# Substitutions in a nanobody modelled against a KTSC domain protein

The starting design was a nanobody of 125 residues, set against a KTSC domain-containing protein from Bacteroides uniformis. All structures and outcomes described here were computed, and none was tested in the laboratory.

Target sequence: MFNFVHLEYSPCCGTITIYGGDIMKMIAVDSSNVECIGYENGVIEVHFHNGYAYRYPNCTEDLFNKFLASPSKGQFVHNVLKGRGETRIR

Starting nanobody: QVQLQESGGGLVQPGGSLRLSCAASGLTSSIYLMGWFRQAPGKEREFVAMINLIGGSTDYADSVKGRFTISRDNGKNTVYLQMDSLKPEDTAVYYCAALGIRDTDGRLVASRPSWGQGTQVTVSS

This is the structural model for those sequences.
């Protein structure tokens, strides 16, 4: 009948995302490539300034904290997150 | 802004120990993560250890697991890196880093990481 999986906010700047019934808080970051990132239930979600967004599975909270602290978000995505069976969601 | 001051570096023989300290001052109430990175001559800066100041969880580079311990001082924004069983390959400048998260009217914003000026650790016979 109805489907809420396609009712999305702009995903950054205080936007929440529902993933598997859990709320994911998105955190804006200072990066030329990445607009915001979030973590919930083993998944890192990344939104890029160009409008694309991806979910990376099989991630720990510690890995997310490393991502937050990384000096280059774009390089972290390329070198660490890519290849985990990620899904493009936008 | 957050200012970071490291101390505790020096010269030590292989197998020895050092304890590094990093004291944060300034706008410290939003600090979420503190940690240590290191840079050896001719190499890029690499992650060593990190602690989440909210939940207390820690993480380490594989090369230092079991030898290094990150901890914090309760009630202060000071973190320590206890380095045991030091090897020549641990020789580097060690940098403290801190990252804050601010909540402004429901918007979460991570700060640019703050860095200390570094402290030299030399492991040599």

Residues are numbered sequentially along each chain, without an antibody numbering scheme.

The nanobody covered two patches. On a target helix, its CDR1 residues Tyr32 and Leu33 met Asn65, with Tyr32 forming a hydrogen bond there and also touching Leu68. Framework Phe47 and CDR2 Met50 rested against the helix, while CDR2 Asp59 made a salt bridge to target Lys66 despite the like charge of target Asp62 nearby. At the second patch, CDR3 followed a target loop: Leu108 and Ala110 formed backbone hydrogen bonds with target Ala28, and Arg112 paired with target Asp30.

## Step 1

With Leu33Thr + Leu99Asn + Leu108His, computed binding went down, and the starting design remained the current lead. Leu33 had lain against target Asn65, CDR3 Leu99 had grazed target Leu68 and Ala69, and Leu108 had covered target Lys25 and Ile27. The variant could not be placed reliably, perhaps because polar groups had replaced hydrocarbon at both patches.

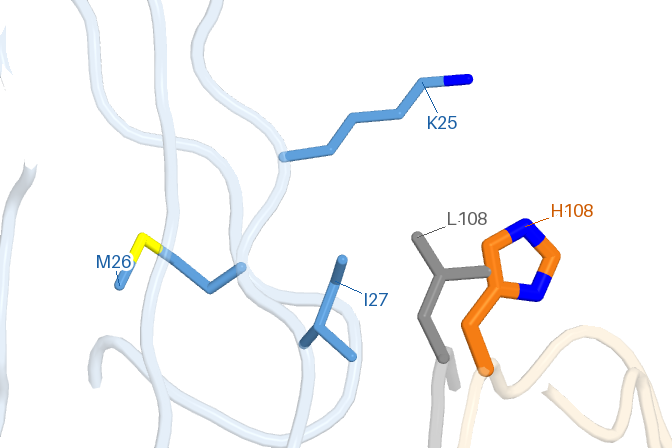
Leu108His overlaid on the earlier pose near target Lys25 and Ile27, with the old side chain gray, the new one orange and target residues blue. Here and below, any dashes link polar atoms that lie close in one sampled model; a bond that most other predictions lack is treated as absent in the text.

## Step 2

Thr28Ile + Leu108Phe + Pro113Leu gave a far better predicted binder, which became the current lead. Phe108 kept the leucine's contacts and backbone bond while also reaching target Gly14. In CDR3, Leu113 settled against target Ala69, which proline had only brushed. CDR1 position 28 made no lasting contact either way, and Tyr32 lost its hydrogen bond. Broader nonpolar contact plausibly explained the gain, although no substitution was tested alone.

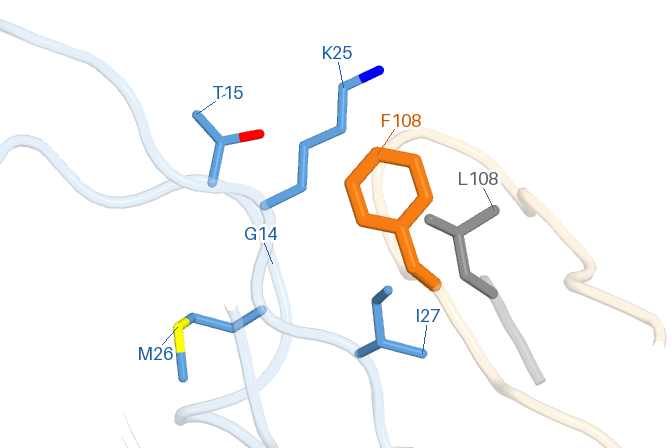
Leu108Phe beside target Gly14, Lys25 and Ile27.

## Step 3

Predicted affinity fell sharply with Leu33Arg + Gly106Ser + Phe108Asn, and no dependable pose emerged. The variant put a charge where Leu33 had met target Asn65 and Leu68, and exchanged the ring at 108 for a small amide. Either could have mattered more than the change to CDR3 Gly106, which had only skimmed target Gly14 and Thr15.

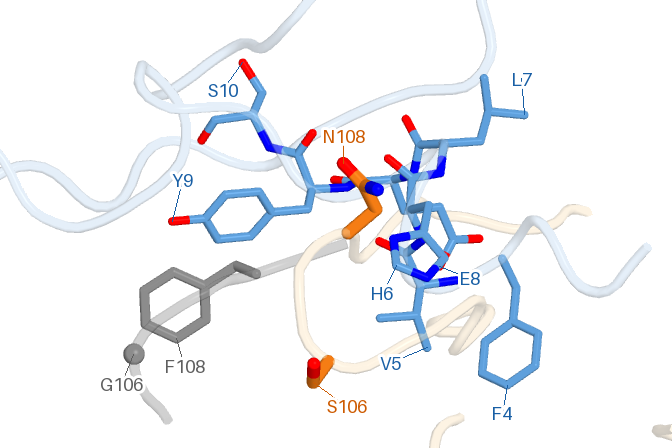
Phe108Asn and Gly106Ser overlaid on the earlier pose, with target residues Phe4 to Ser10.

## Step 4

Tyr32Ile + Ser57Ile + Val109Ser came out far behind in the prediction. Tyr32 had rested on target Leu68, CDR3 Val109 on target Glu8 and Ala28, and CDR2 Ser57 had lightly touched the helix. The new arrangement was uncertain, but losing the aromatic ring or the valine's nonpolar surface may have loosened the fit.

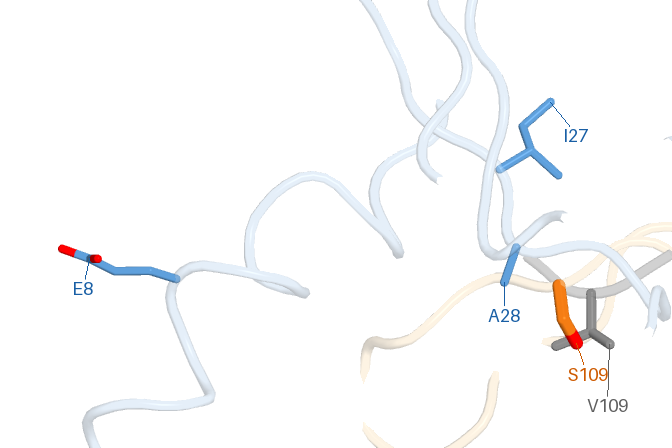
Val109Ser near target Glu8, Ile27 and Ala28.

## Step 5

Ser57Asp + Asp59Ser + Arg107Ile was a poorer predicted binder. Asp57 brought a negative charge close to target Glu61. Ser59 escaped target Asp62 but gave up the salt bridge to target Lys66. In CDR3, Ile107 leaned on target Cys13, whose backbone the arginine had hydrogen-bonded. These polar costs apparently outweighed new contacts from Met50 to target Ala69 and from the Tyr60 backbone to target Lys66.

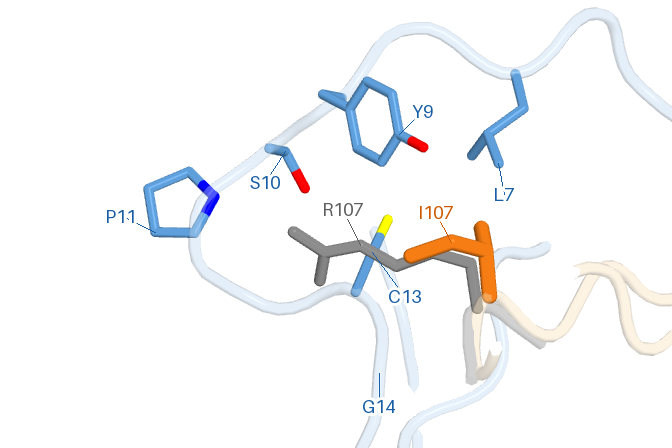
Arg107Ile near target Pro11, Cys13 and Gly14.

## Step 6

Computed binding went up with Thr58Ile + Ile101Val + Arg102Thr, and all three were carried into the current lead. In CDR3, the smaller Val101 sat against target Ile27, which isoleucine had scarcely reached. Thr102 abandoned the arginine's contact with target Phe4 and its salt bridge to target Glu8, while CDR2 position 58 stayed marginal. Elsewhere in CDR2, Asn52 gained a hydrogen bond to target Asn65, and Ser57 one to target Asp62. A closer seating on the helix may therefore have repaid the lost salt bridge.

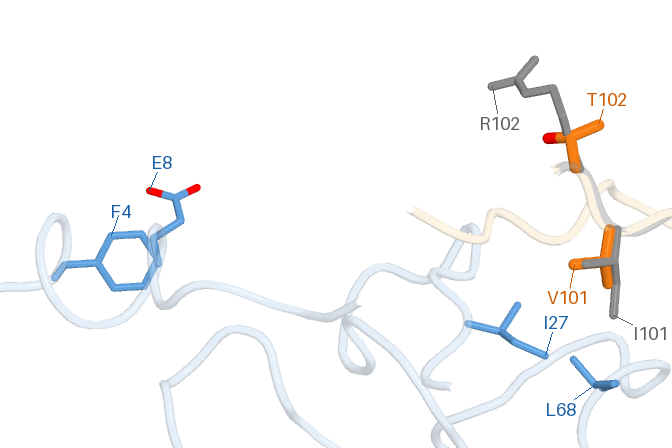
Ile101Val and Arg102Thr with target Phe4, Glu8, Ile27 and Leu68.

## Step 7

Leu33Asn + Ile58Tyr + Val109Met lowered predicted affinity greatly and left the binding position unresolved. Ile58 and Val109 had been only lightly engaged in the current lead, so the loss of Leu33 from target Asn65 and Leu68 was the likeliest cause, though crowding by the two larger residues was also possible.

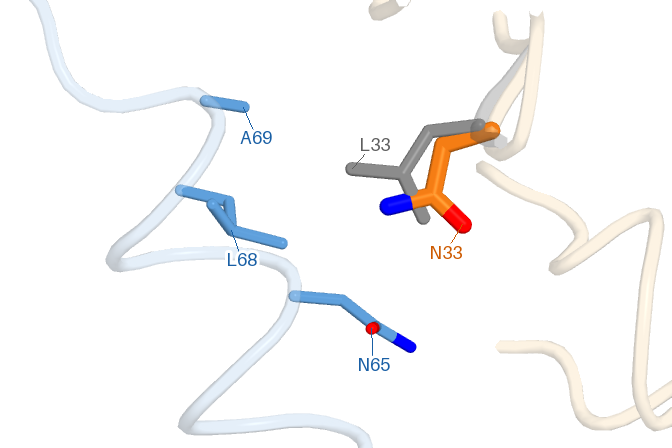
Leu33Asn overlaid on the earlier pose beside target Asn65, Leu68 and Ala69.

## Step 8

A much poorer predicted binder resulted from Tyr32Ile + Ile58Ala + Leu99Arg, with no trustworthy pose. Tyr32 and Leu99 had both pressed against target Leu68. Removing a ring and introducing a charge around this nonpolar side chain probably cost more than trimming the peripheral Ile58.

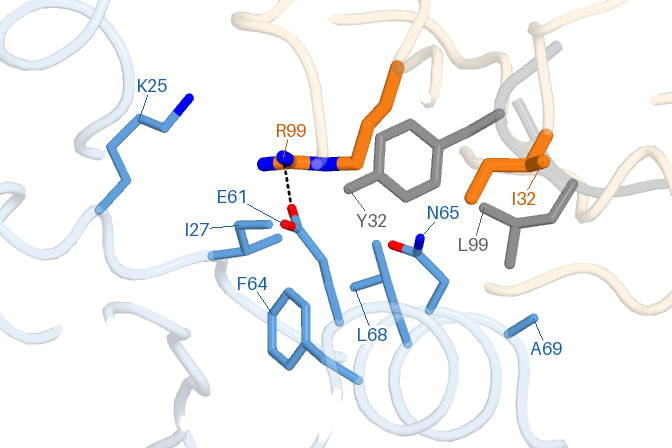
Tyr32Ile and Leu99Arg near target Ile27, Asn65 and Leu68.

## Step 9

With Asn52Leu + Gly106Ser + Arg112Lys, computed binding went down steeply. Leu52 still touched target Asn65 but could not hydrogen-bond to it. Ser57 also lost a bond to that residue, and Leu33 shifted from target Asn65 and Leu68 to Ala69. Tyr32 regained its bond and framework Phe37 reached target Pro71, evidently without compensating. Since Lys112 kept the salt bridge and Ser106 remained peripheral, the disturbance around target Asn65 seemed the best explanation.

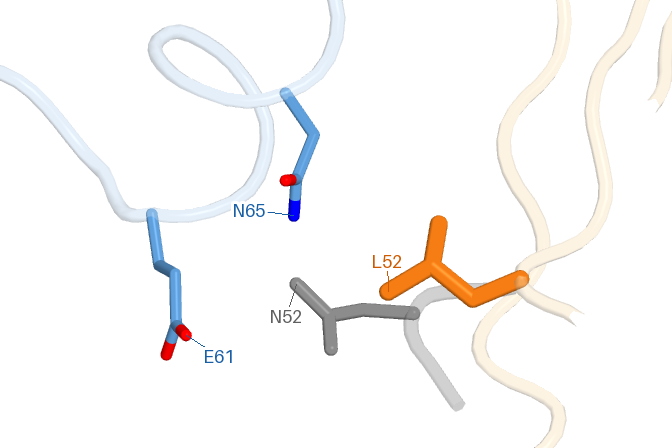
Asn52Leu beside target Glu61 and Asn65.

## Step 10

Leu33Thr + Phe108Asp + Leu113Tyr fell far behind in the prediction and could not be positioned with confidence. Each substitution altered a nonpolar contact: Leu33 and Leu113 on the helix, and Phe108 on target Gly14, Lys25 and Ile27. Aspartate might in principle pair with that lysine, but would offer little cover for the isoleucine.

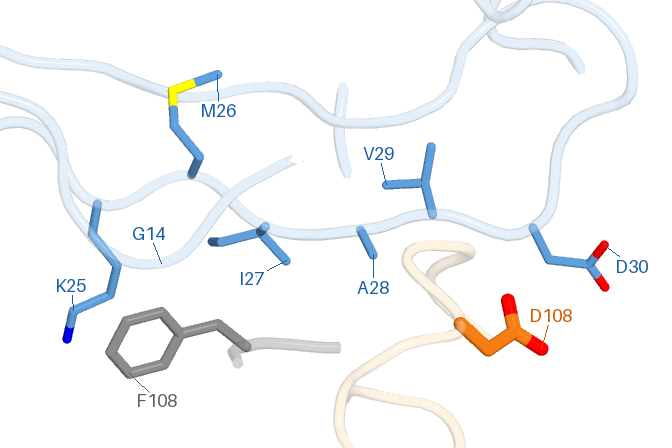
Phe108Asp overlaid on the earlier pose near target Gly14, Lys25 and Ile27.

## Step 11

Predicted affinity dropped heavily for Asn52Arg + Arg107Gly + Phe108Met, whose placement was unclear. Arginine was probably too long to reproduce the Asn52 bond to target Asn65, and methionine lacked the flat face of Phe108. Arg107 had been making only faint contact, although glycine could have made the loop more mobile.

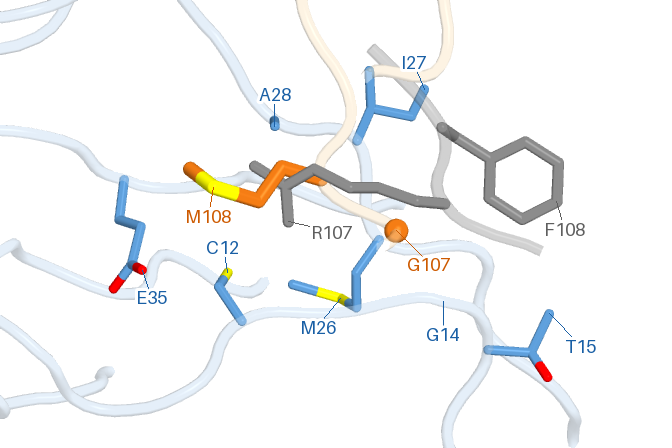
Phe108Met and Arg107Gly overlaid on the earlier pose near target Cys12, Gly14 and Ile27.

## Step 12

Leu33Met + Phe108Lys + Ala110Leu was a far poorer predicted binder, without a settled pose. Lys108 would have brought a positive charge toward target Lys25, and Leu110 added bulk where the backbone had bonded to target Ala28. Alongside these, the effect of the milder change at 33 could not be judged.

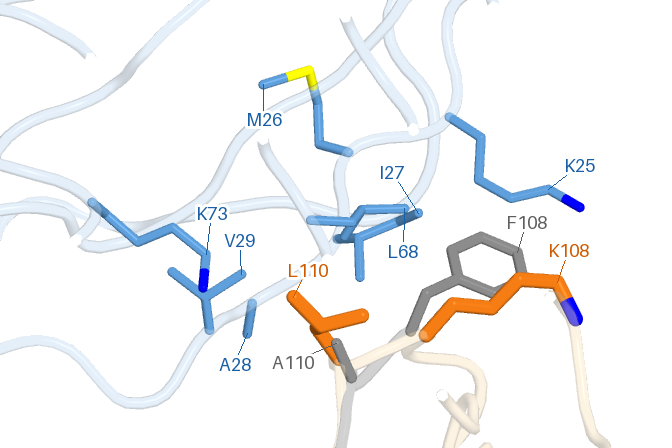
Phe108Lys and Ala110Leu overlaid on the earlier pose near target Lys25, Ile27 and Ala28.

## Step 13

Ser57Tyr + Gly106Leu + Phe108Glu sent computed binding far down, and no reliable complex was found. In the current lead, the small Ser57 hydroxyl had bonded to both target Asp62 and Asn65, a geometry tyrosine was unlikely to match. The variant also enlarged the lightly engaged Gly106 and put a charge in place of the ring over target Ile27.

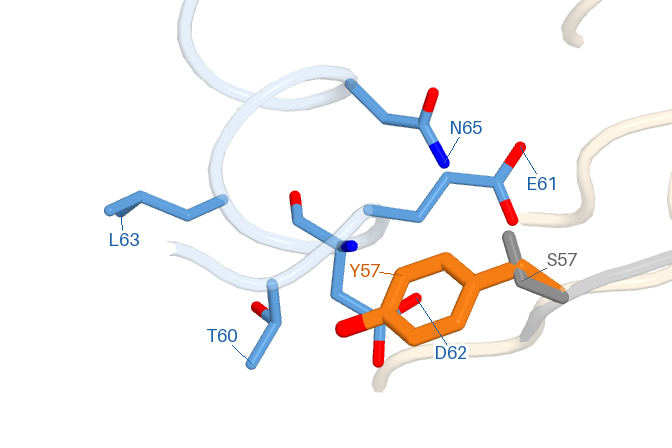
Ser57Tyr overlaid on the earlier pose near target Glu61, Asp62 and Asn65.

## Step 14

Asn52Ser + Ile58Val + Gly106Glu came out a long way behind in the prediction. The shorter Ser52 hardly reached target Asn65, and both its hydrogen bond and that of Ser57 to this residue disappeared. Val58 and Glu106 stayed at the margins. As in step 9, replacing Asn52 coincided with the loss of both bonds, suggesting that they depended on its amide.

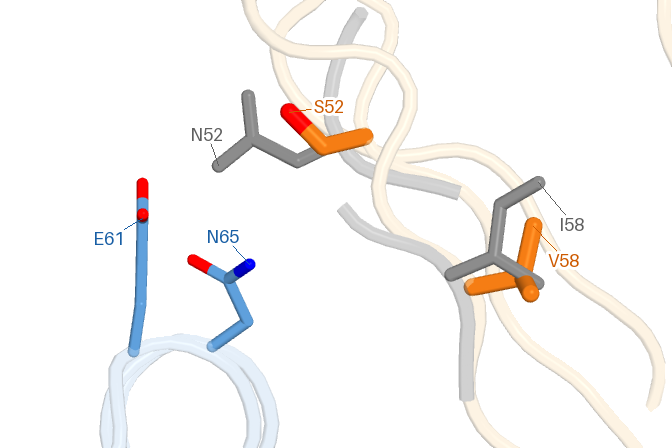
Asn52Ser and Ile58Val with target Glu61 and Asn65.

## Step 15

With Leu33Thr + Leu99Asn + Phe108Leu, predicted affinity fell by a wide margin and the pose became uncertain. Leucine at 108 had supported a defined complex in the starting design, so suspicion rested mainly on the other two substitutions. Shared with step 1, they removed the leucines that lay against target Leu68 in the current lead.

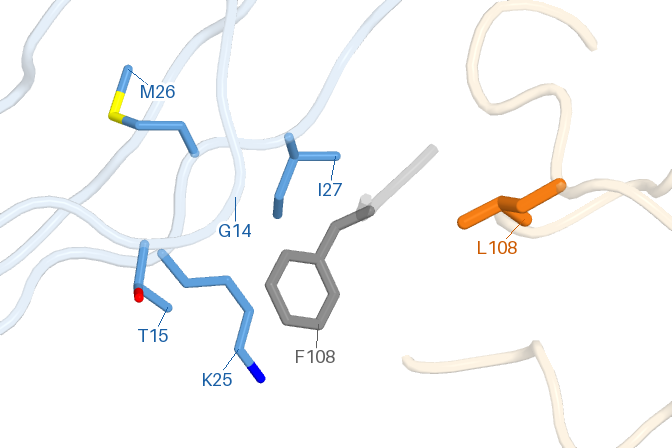
Phe108Leu overlaid on the earlier pose near target Gly14, Lys25 and Ile27.

## Step 16

Computed binding went down greatly with Asp59His + Ala110Phe + Arg112Asp, and the variant found no convincing position. It removed the partners of target Lys66 and Asp30, offering the latter a like charge instead. The large ring at 110 may also have obstructed the backbone pairing with target Ala28.

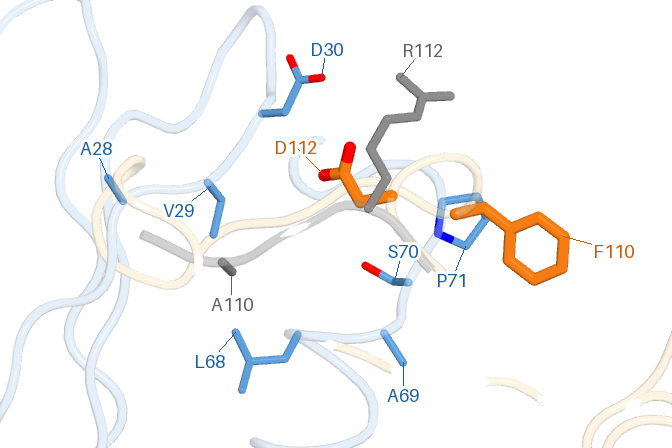
Ala110Phe and Arg112Asp overlaid on the earlier pose near target Ala28, Asp30 and Ala69.

## Step 17

Asn52Lys + Val101Leu + Leu113Pro produced a much poorer predicted binder that could not be placed securely. Lysine replaced the amide bonded to target Asn65, leucine enlarged the residue on target Ile27, and proline undid the substitution that had improved contact with target Ala69. Their separate costs remained unknown.

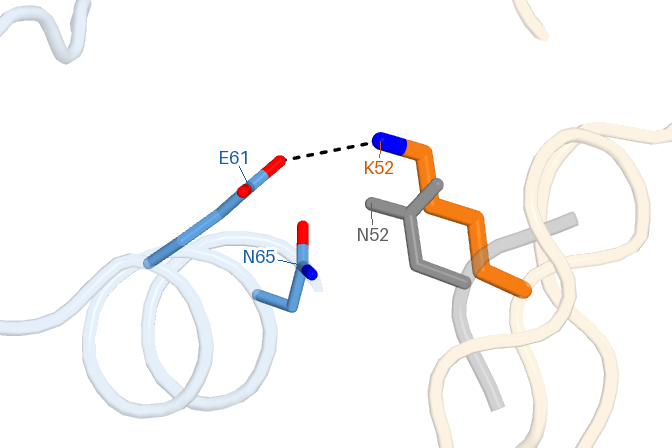
Asn52Lys near target Glu61 and Asn65.

## Step 18

Leu33Ser + Ser57Asn + Phe108Gln finished far behind in the prediction, again lacking a credible pose. Polar side chains replaced the nonpolar cover of target Leu68 and Ile27, probably weakening both patches, and Asn57 may have been too long to preserve the serine's hydrogen bonds.

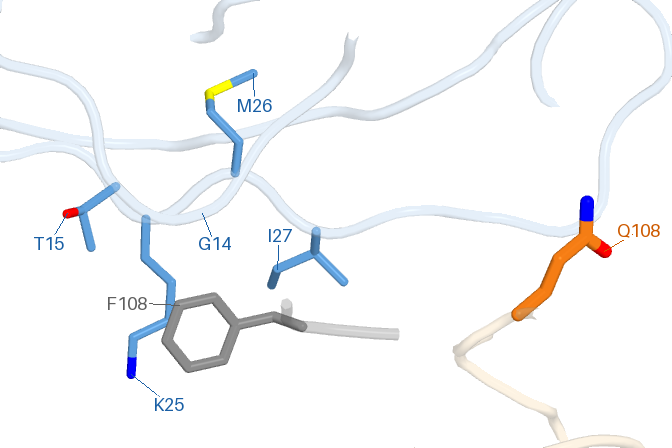
Phe108Gln overlaid on the earlier pose near target Gly14, Lys25 and Ile27.

## The final design and what the predictions favored

The best design overall came from step 6 and carried Thr28Ile + Thr58Ile + Ile101Val + Arg102Thr + Leu108Phe + Pro113Leu. It was a far better predicted binder than the start, with a confidently modelled interface.

Final nanobody: QVQLQESGGGLVQPGGSLRLSCAASGLISSIYLMGWFRQAPGKEREFVAMINLIGGSIDYADSVKGRFTISRDNGKNTVYLQMDSLKPEDTAVYYCAALGVTDTDGRFVASRLSWGQGTQVTVSS

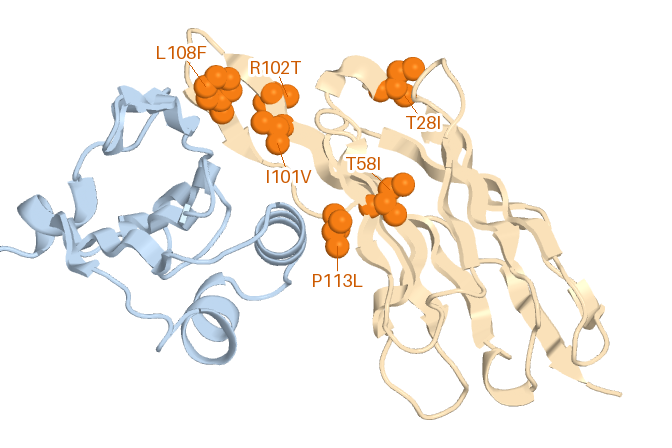
The final complex, with the target pale blue, the nanobody pale orange and the side chains that differ from the start as orange spheres.

Because substitutions came in groups, the preferences at individual positions remained inferences. On the target helix, the predictions favored nonpolar cover of Leu68 by the binder's Tyr32, Leu33 and Leu99, and of Ala69 by its Met50 and Leu113, with Phe47 against target Lys66. They also favored compact polar partners: Asn52 and Ser57 for target Asn65 and Asp62, and an acidic residue at 59 for target Lys66.

At the second patch, they favored an aromatic ring at binder position 108 across target Gly14, Lys25 and Ile27, a compact valine at 101, and a small residue at 110 leaving the backbone free to pair with target Ala28. A positive charge at 112 suited target Asp30. The changes to avoid were polar or charged replacements at binder positions 33, 99 and 108, loss of the Tyr32 ring or Asn52 amide, added bulk at 57 or 110, and new acidic groups facing target Glu61 or Asp30.